# Fitting a nanobody to a YozE SAM-like protein

A methionine, with its flexible, sulfur-bearing side chain, sits among phenylalanines, isoleucines and charged residues on a helical surface of the target, a YozE SAM-like domain-containing protein from Enterococcus. The binder is a nanobody whose starting design has no reliably predicted position on that target. All structures and outcomes here come from computation, with no laboratory measurement behind them.

Target sequence: MQFKEFQEWLETNSTSKEVFLSKWSESQAEKNKKRQPKKRWDEKKVLRSGTEEWKRAVTGAYEKIKAQKGVPKFNGYQIWTDFIDEIGFVEMFDDSINELEFE

Starting nanobody: QLQLVETGGGLVKPGGSLRLSCVVSGFDVNLHQMAWVRQAPGKELEWVSSIGAFLGKTYYEDSVKGRFTISTDNAKNTLYLQMSSLKPEDTAVYYCARGRVSRRGIRPLHWGQGTQVTVSS

Here is the predicted structure of the unmutated complex.
Amino acid sequence: MQFKEFQEWLETNSTSKEVFLSKWSESQAEKNKKRQPKKRWDEKKVLRSGTEEWKRAVTGAYEKIKAQKGVPKFNGYQIWTDFIDEIGFVEMFDDSINELEFE
Amino acid sequence: QLQLVETGGGLVKPGGSLRLSCVVSGFDVNLHQMAWVRQAPGKELEWVSSIGAFLGKTYYEDSVKGRFTISTDNAKNTLYLQMSSLKPEDTAVYYCARGRVSRRGIRPLHWGQGTQVTVSS
């Protein structure tokens, strides 16, 4: 699969994006308590930065699957989804997000 | 045929260092959540450190934070625990584990036979 295809697939087959962004927002709310009022992050900045961090997390997962299966010329979607099912990827990824702690 | 084999334990003096290794076969160490747990004589299992399956995020029990470092080596399919500034209270059998093992609980799918670490003056 290509990266955009994988990201769309993951966001469809997992609720972890919402969990991730919620944890990010909570972390930034705690940091805002320590920031000077003029330097605090508003909701738009929190969401934008969280979306960027989410893309980095998805990139990490993508590269690990790509290292195992490559980007096949033919049947790439089926090859990737079969492997994902075989290893229980979605459950492990969801568990990783659930255990995640931001500084 | 899943197998986790711990090595690198031994006797060290307080302040010393050891590197524990866990050689894994039957699965790819980088695709799974991995952890170290330990059991001191007469005590319950204690979670020590975890590394996340895909994010590579590392987590440490408070008493080892800053002294221990968990890592993986893809080429050798091996999990490591680098231990420094060792204290007598670190004396335990150390186990490599796969699965849901974190500060939230110790619920491994698989774990090894363990390696003894003894910190004594």

Numbering is sequential along each chain, which makes that methionine target M92. All edits are in the binder's three loops, CDR1 to CDR3. Each variant is built from and compared with the running best, initially the starting design.

## 1. F54A and Y59K

Replacing two CDR2 aromatics through F54A and Y59K is predicted to diminish binding. One ring shrinks to a methyl group and the other gives way to a positive charge. Neither design can be placed reliably, so contacts cannot explain the loss.

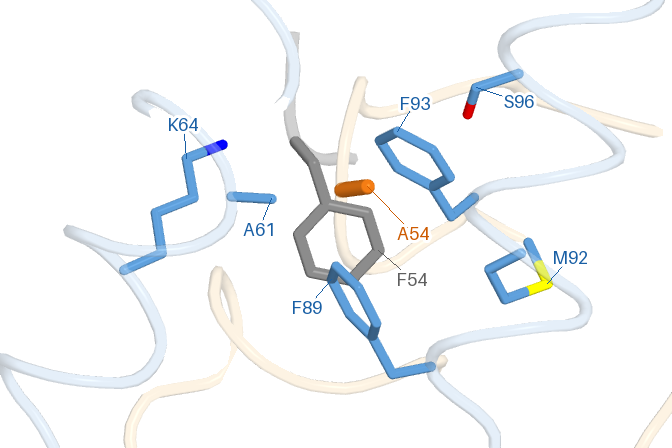
F54A near target K64, F89 and M92, with the old side chain gray, the new one orange and target residues blue. In every panel, a dashed line is a polar contact in that particular model; the text counts only contacts that most of the models share.

## 2. D28N and H32F

The CDR1 edits D28N and H32F are predicted to be neutral. This variant does settle on the target, with F32 against target M92 and N28 grazing target Q68. Those contacts bring no clear advantage, and the starting design remains the running best.

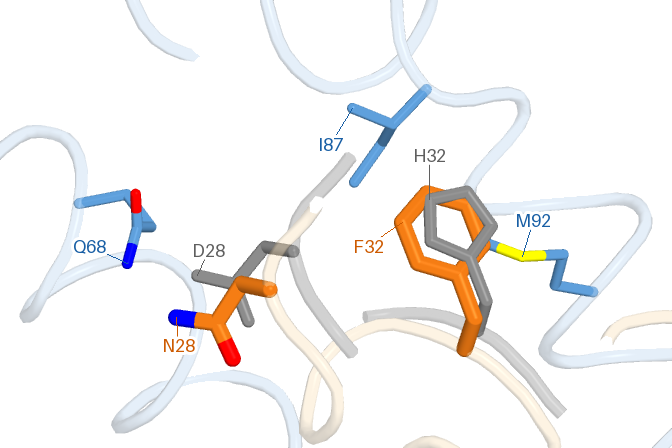
H32F and D28N with target Q68, I87 and M92.

## 3. H32I, A53Q and R103M

With one edit in each loop, H32I, A53Q and R103M, the modelled interaction gets weaker. Two positions become hydrophobic and a small one gains an amide. The placement stays uncertain, leaving the cause open.

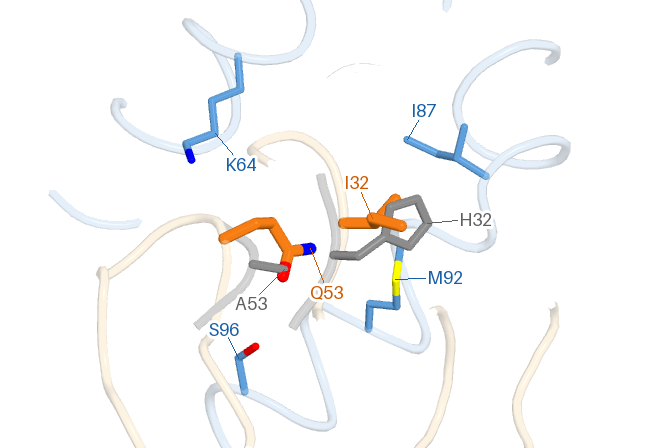
A53Q and H32I with target K64, I87, M92 and S96.

## 4. F54W and R103Y

Predicted affinity falls when F54W enlarges a CDR2 ring and R103Y trades a CDR3 charge for an aromatic. The added ring surface yields no dependable pose, so there are no contacts to interpret.

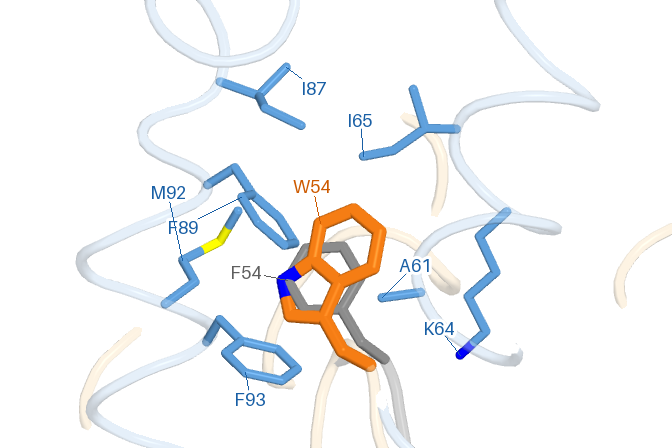
F54W with target residues including I65, I87, F89 and M92.

## 5. Q33P, G52Y and S102T

The variant carrying Q33P in CDR1, G52Y in CDR2 and S102T in CDR3 is predicted to bind far more tightly. An uncertain placement becomes a defined one: P33 and Y52 both rest against target M92, Y52 also reaches target D95, and T102 only brushes that aspartate.

Proline offers a compact nonpolar ring and restricts the backbone. Tyrosine supplies what glycine lacks, an aromatic face suited to methionine and a hydroxyl suited to a carboxylate. Both are plausible contributors, though no edit is tested alone. All three carry forward into the new running best.

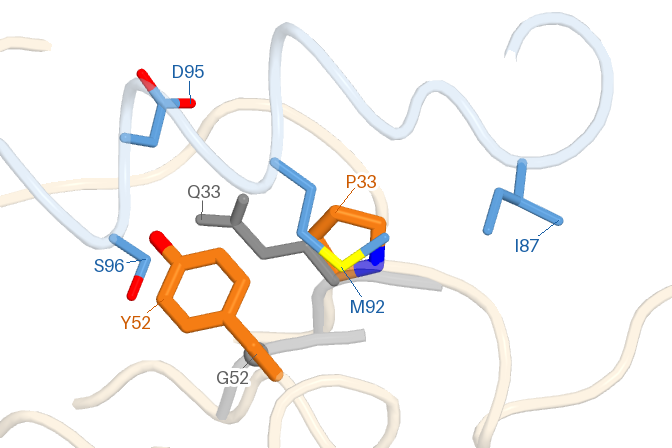
G52Y and Q33P near target M92 and D95, with the old binder laid onto the new pose.

## 6. H32F and G105S

Adding H32F in CDR1 and G105S in CDR3 is predicted to boost binding. F32 lies against target E86 and I87, as histidine does before the edit, and position 105 makes no lasting contact in either form. Elsewhere, binder K57 gains contact with target S96, while binder R103 loses its salt bridge to target E99.

A less polar ring may suit the isoleucine better, but serine could also act through loop shape. Both edits join the running best.

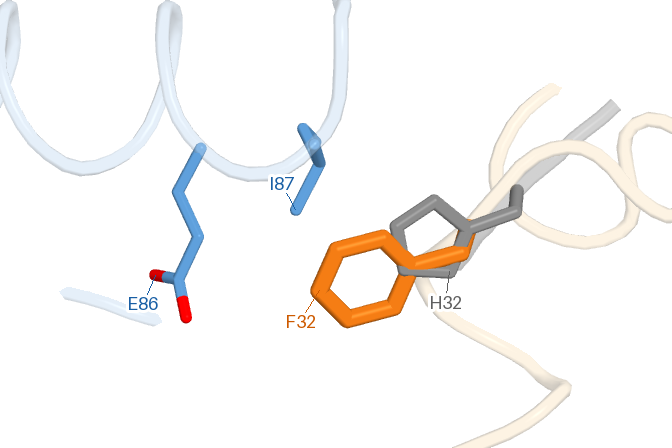
H32F beside target E86 and I87.

## 7. F32R and P33W

The neighbouring CDR1 edits F32R and P33W are predicted to be strongly deleterious. In the running best, F32 meets target E86 and I87, and P33 meets target M92. The variant has no dependable pose. Arginine might seem a match for the glutamate, but it is a poor partner for isoleucine, and tryptophan may be too large for proline's space.

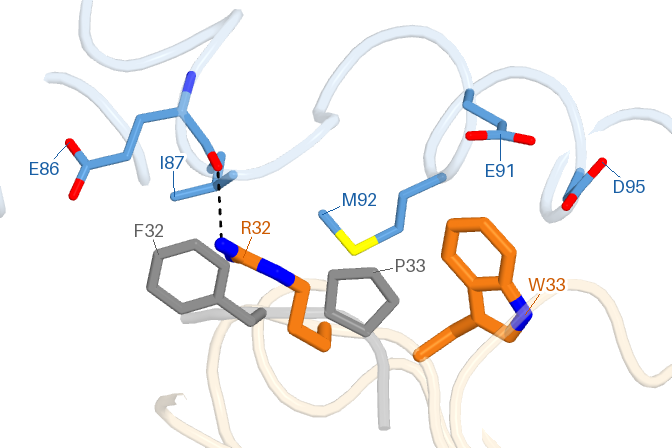
F32R and P33W with target residues including E86, I87 and M92.

## 8. F32H and Y52A

Predicted affinity falls sharply with F32H and Y52A. Alanine gives up the tyrosine's packing against target M92 and D95, along with its hydrogen bond to D95. The binder shifts, and H32 meets target M92 instead of E86 and I87. Binder F54 loses target K64 and I65.

New contacts appear, including a hydrogen bond from binder D28 to target Q68, but do not compensate. One reading is that Y52 helps hold the rest of CDR2 in place.

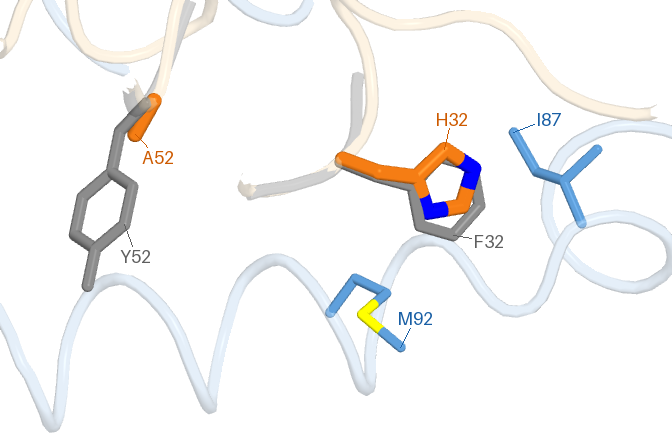
F32H and Y52A near target I87 and M92, with the old binder laid onto the new pose.

## 9. P33M and L55E

After P33M in CDR1 and L55E in CDR2, the modelled interaction gets much weaker. Both original side chains press against target M92, and the variant can no longer be placed with confidence. A carboxylate beside methionine is probably costly to strip of water, and losing proline may loosen CDR1.

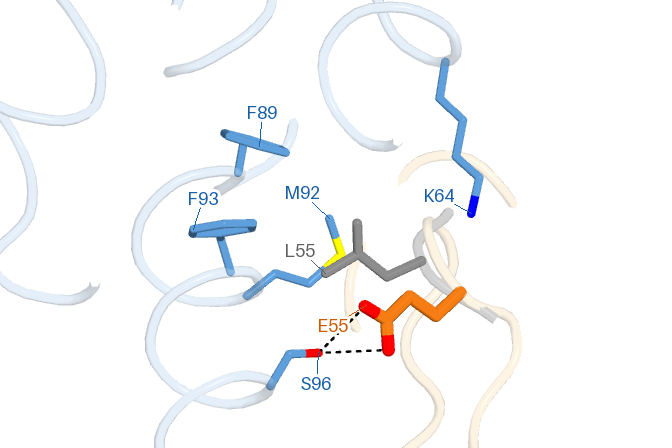
L55E with target residues including F89, M92 and F93.

## 10. Y52R, F54E and Y59R

Turning three CDR2 rings into charges with Y52R, F54E and Y59R is predicted to diminish binding greatly. In the running best, F54 nestles among target I65, F83, I87, F89 and M92, and also touches K64 and Q68. Glutamate is likely a poor fit for this mostly hydrophobic pocket, despite the nearby lysine. The variant also removes Y52 from target M92 and D95, and Y59 from target E99. No reliable pose remains, and the effects cannot be separated.

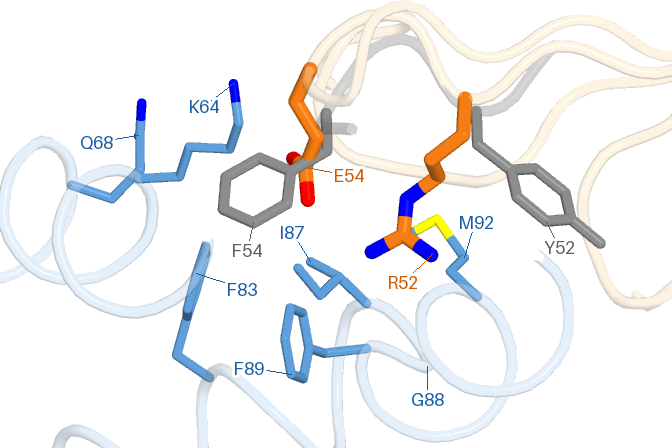
F54E and Y52R near target F83, I87, F89 and M92, with the variant laid onto the earlier design's pose.

## 11. L31M, P33L and F54E

With L31M and P33L in CDR1 and F54E in CDR2, the nanobody is predicted to bind far more weakly. Before the edits, L31 lies against target Q68 and F83, and P33 against target M92. Afterwards the placement is uncertain. The CDR1 edits stay hydrophobic, so the charge at 54 is a natural suspect, though altered loop shape could matter too.

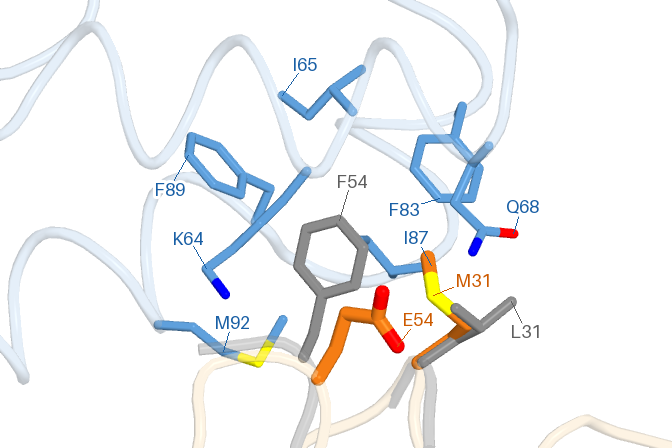
F54E and L31M near target Q68, F83 and F89, with the variant laid onto the earlier design's pose.

## 12. Y52M and R100I

Pairing Y52M in CDR2 with R100I in CDR3 is predicted to be highly deleterious. Target D95 loses both the hydrogen bond from Y52 and the salt bridge from R100. The binder adopts a different pose, with M52 on target S96 and I100 against target D95, S96 and E99. Nonpolar side chains can touch this acidic stretch but cannot satisfy its carboxylates, which may explain the loss.

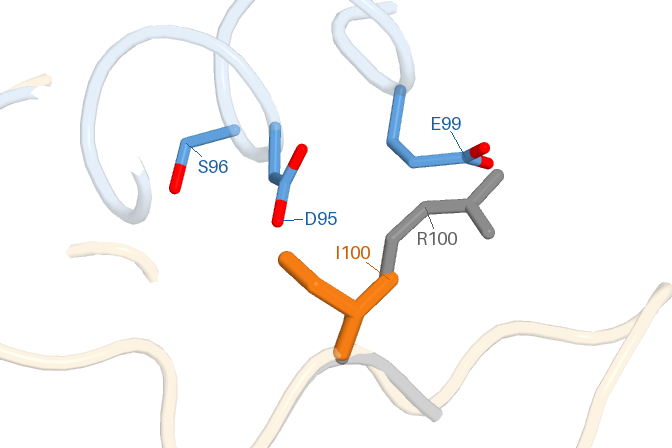
R100I near target D95, S96 and E99, with the old binder laid onto the new pose.

## 13. Y52A and A53S

The CDR2 edits Y52A and A53S make the modelled interaction much weaker. A52 keeps none of tyrosine's contacts, and S53 only skims target K64, where alanine has no lasting contact. The binder shifts much as in variant 8: its F54 loses target K64 and I65, and its N30 and L31 move onto K64. Binder F32 also loses target E86.

Y52A is the only edit the two variants share, which strengthens the inference that tyrosine helps position the whole interface.

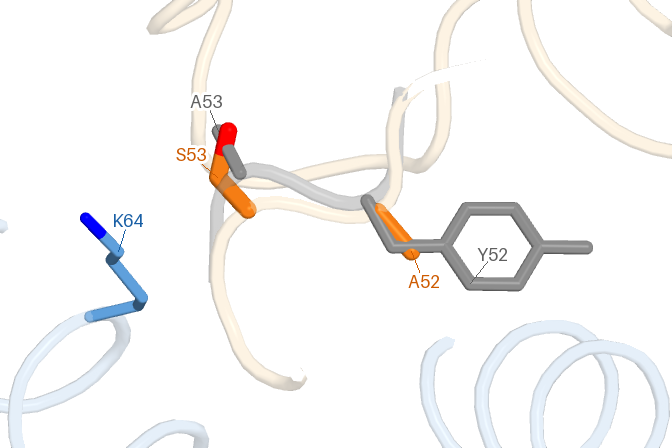
Y52A and A53S near target K64, with the old binder laid onto the new pose.

## 14. Y52R and Y59L

Predicted affinity drops steeply when Y52R and Y59L replace two CDR2 tyrosines. The contacts do not explain this well. R52 still lies against target M92 and D95, and trades the D95 hydrogen bond for one to S96 and a salt bridge with E99. L59 keeps contact with target E99, although binder K57 loses target S96. Extra polar contacts evidently do not guarantee a better prediction.

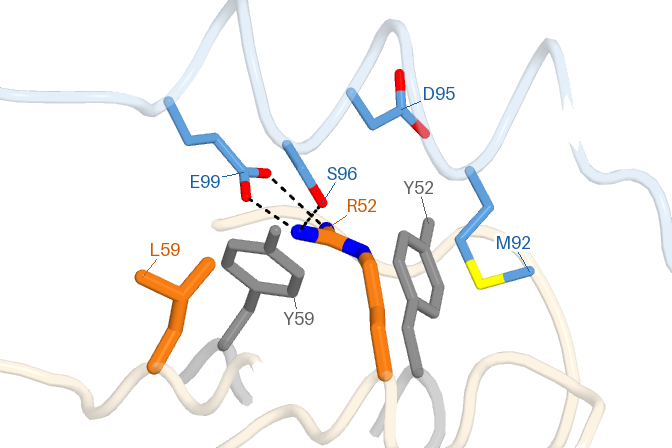
Y52R and Y59L with target M92, D95, S96 and E99.

## 15. P33E, Y52R and F54Y

Together, P33E, Y52R and F54Y are predicted to diminish binding severely. All three original residues touch target M92, and the variant lacks a trustworthy pose. Two new charges around the methionine and a hydroxyl in the hydrophobic pocket could each be unfavorable. The effect of the conservative F54Y alone remains unknown.

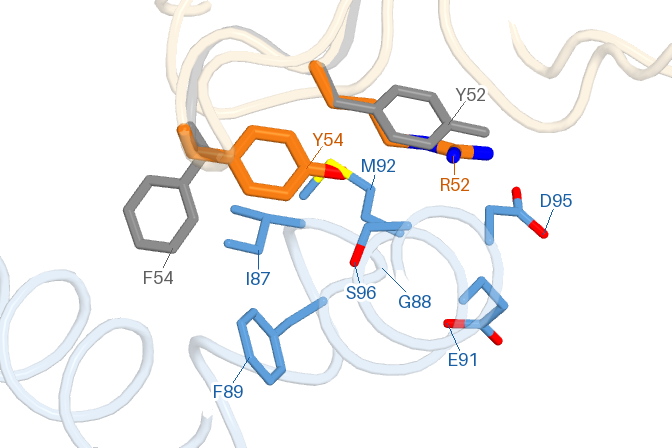
F54Y and Y52R near target F89, M92 and D95, with the variant laid onto the earlier design's pose.

## 16. L31Y, P33A and Y52R

The combination of L31Y, P33A and Y52R is predicted to bind much more weakly. Y31 keeps target F83 and exchanges Q68 for I87 and M92. R52 forms salt bridges with target D95 and E99, but neither it nor A33 holds target M92. Binder F32 also loses target E86 and I87, and binder Y59 loses target E99. The new charge pairs seem unable to repay the lost packing.

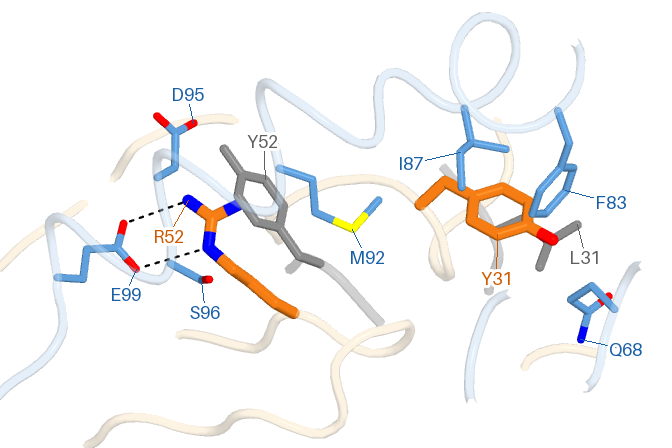
L31Y and Y52R with target residues including F83, M92, D95 and E99.

## 17. F32V and R100K

The modelled interaction gets far weaker with F32V in CDR1 and R100K in CDR3. Both edits preserve chemical class, yet the placement becomes uncertain. Valine may be too short to replace F32 against target E86 and I87. Lysine keeps the charge but lacks arginine's broad guanidinium group, so it may not reproduce the fit against target E91 and D95.

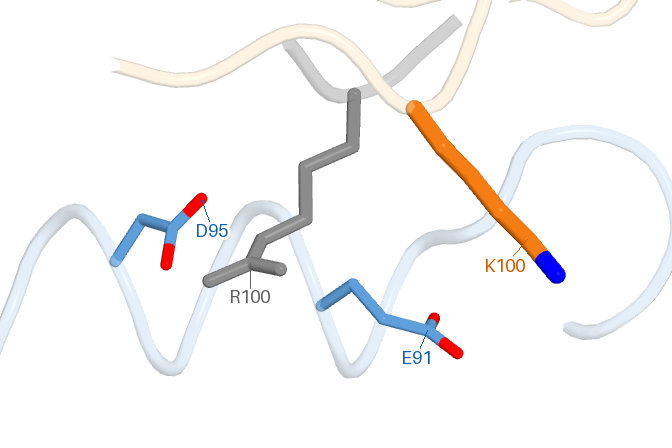
R100K near target E91 and D95, with the variant laid onto the earlier design's pose.

## 18. F32Y, P33T and Y52H

The edits F32Y, P33T and Y52H are predicted to be deleterious, though less so than those of variant 17. Y32 keeps target I87 but loses E86. T33 only grazes target M92, and H52 makes light contact with target M92 and D95. Binder R100 and R103 gain salt bridges to target E91 and E99 respectively, while R100 loses its packing against D95. Roughly similar shapes may preserve a looser version of the interface.

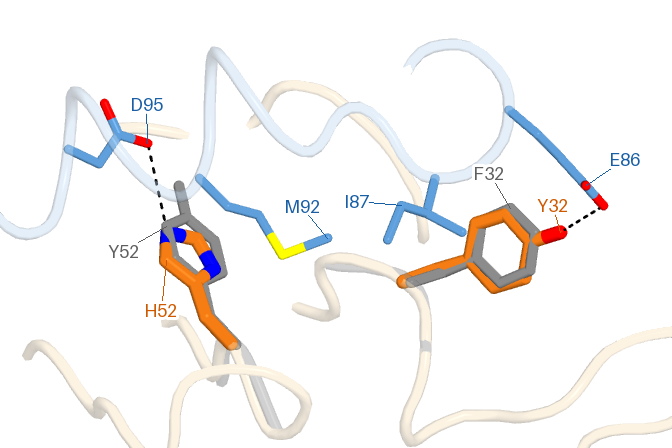
F32Y and Y52H with target E86, I87, M92 and D95.

## The resulting design

The overall best is variant 6, which carries H32F, Q33P, G52Y, S102T and G105S. It has a confidently modelled interface and is predicted to bind far more tightly than the starting design.

Final nanobody: QLQLVETGGGLVKPGGSLRLSCVVSGFDVNLFPMAWVRQAPGKELEWVSSIYAFLGKTYYEDSVKGRFTISTDNAKNTLYLQMSSLKPEDTAVYYCARGRVTRRSIRPLHWGQGTQVTVSS

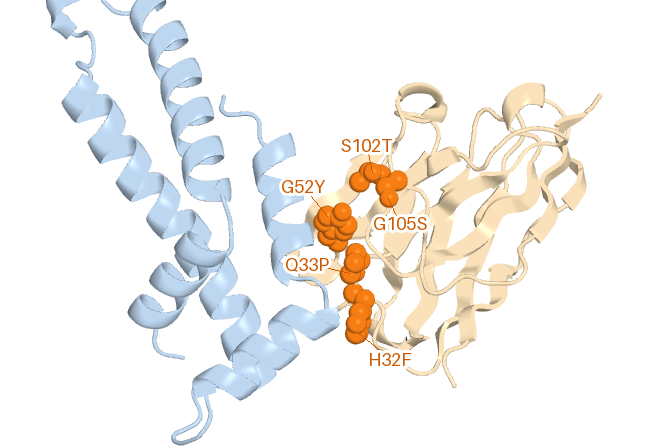
The whole final complex, with the target pale blue, the binder pale orange and side chains that differ from the start as orange spheres.

## What this target wants from a binder

The predictions favor close nonpolar packing around target M92. Binder F54 fills the adjoining hydrophobic pocket, while a compact P33 and an aliphatic L55 lie against the methionine itself. Binder L31 extends this surface to target Q68 and F83, and the ring of F32 covers target E86 and I87.

At the acidic edge, they favor tyrosine at binder position 52, which both packs against target M92 and hydrogen-bonds to D95, and arginine at 100 for a salt bridge to the same aspartate. Binder K57 and Y59 add contacts with target S96 and E99.

Because every variant combines edits, these preferences are inferences. The predictions argue against charges at binder positions 33, 54 and 55, against replacing P33 or Y52, and against giving up the ring at 32 or the arginine at 100. They also disfavor gaining salt bridges at the expense of packing around target M92.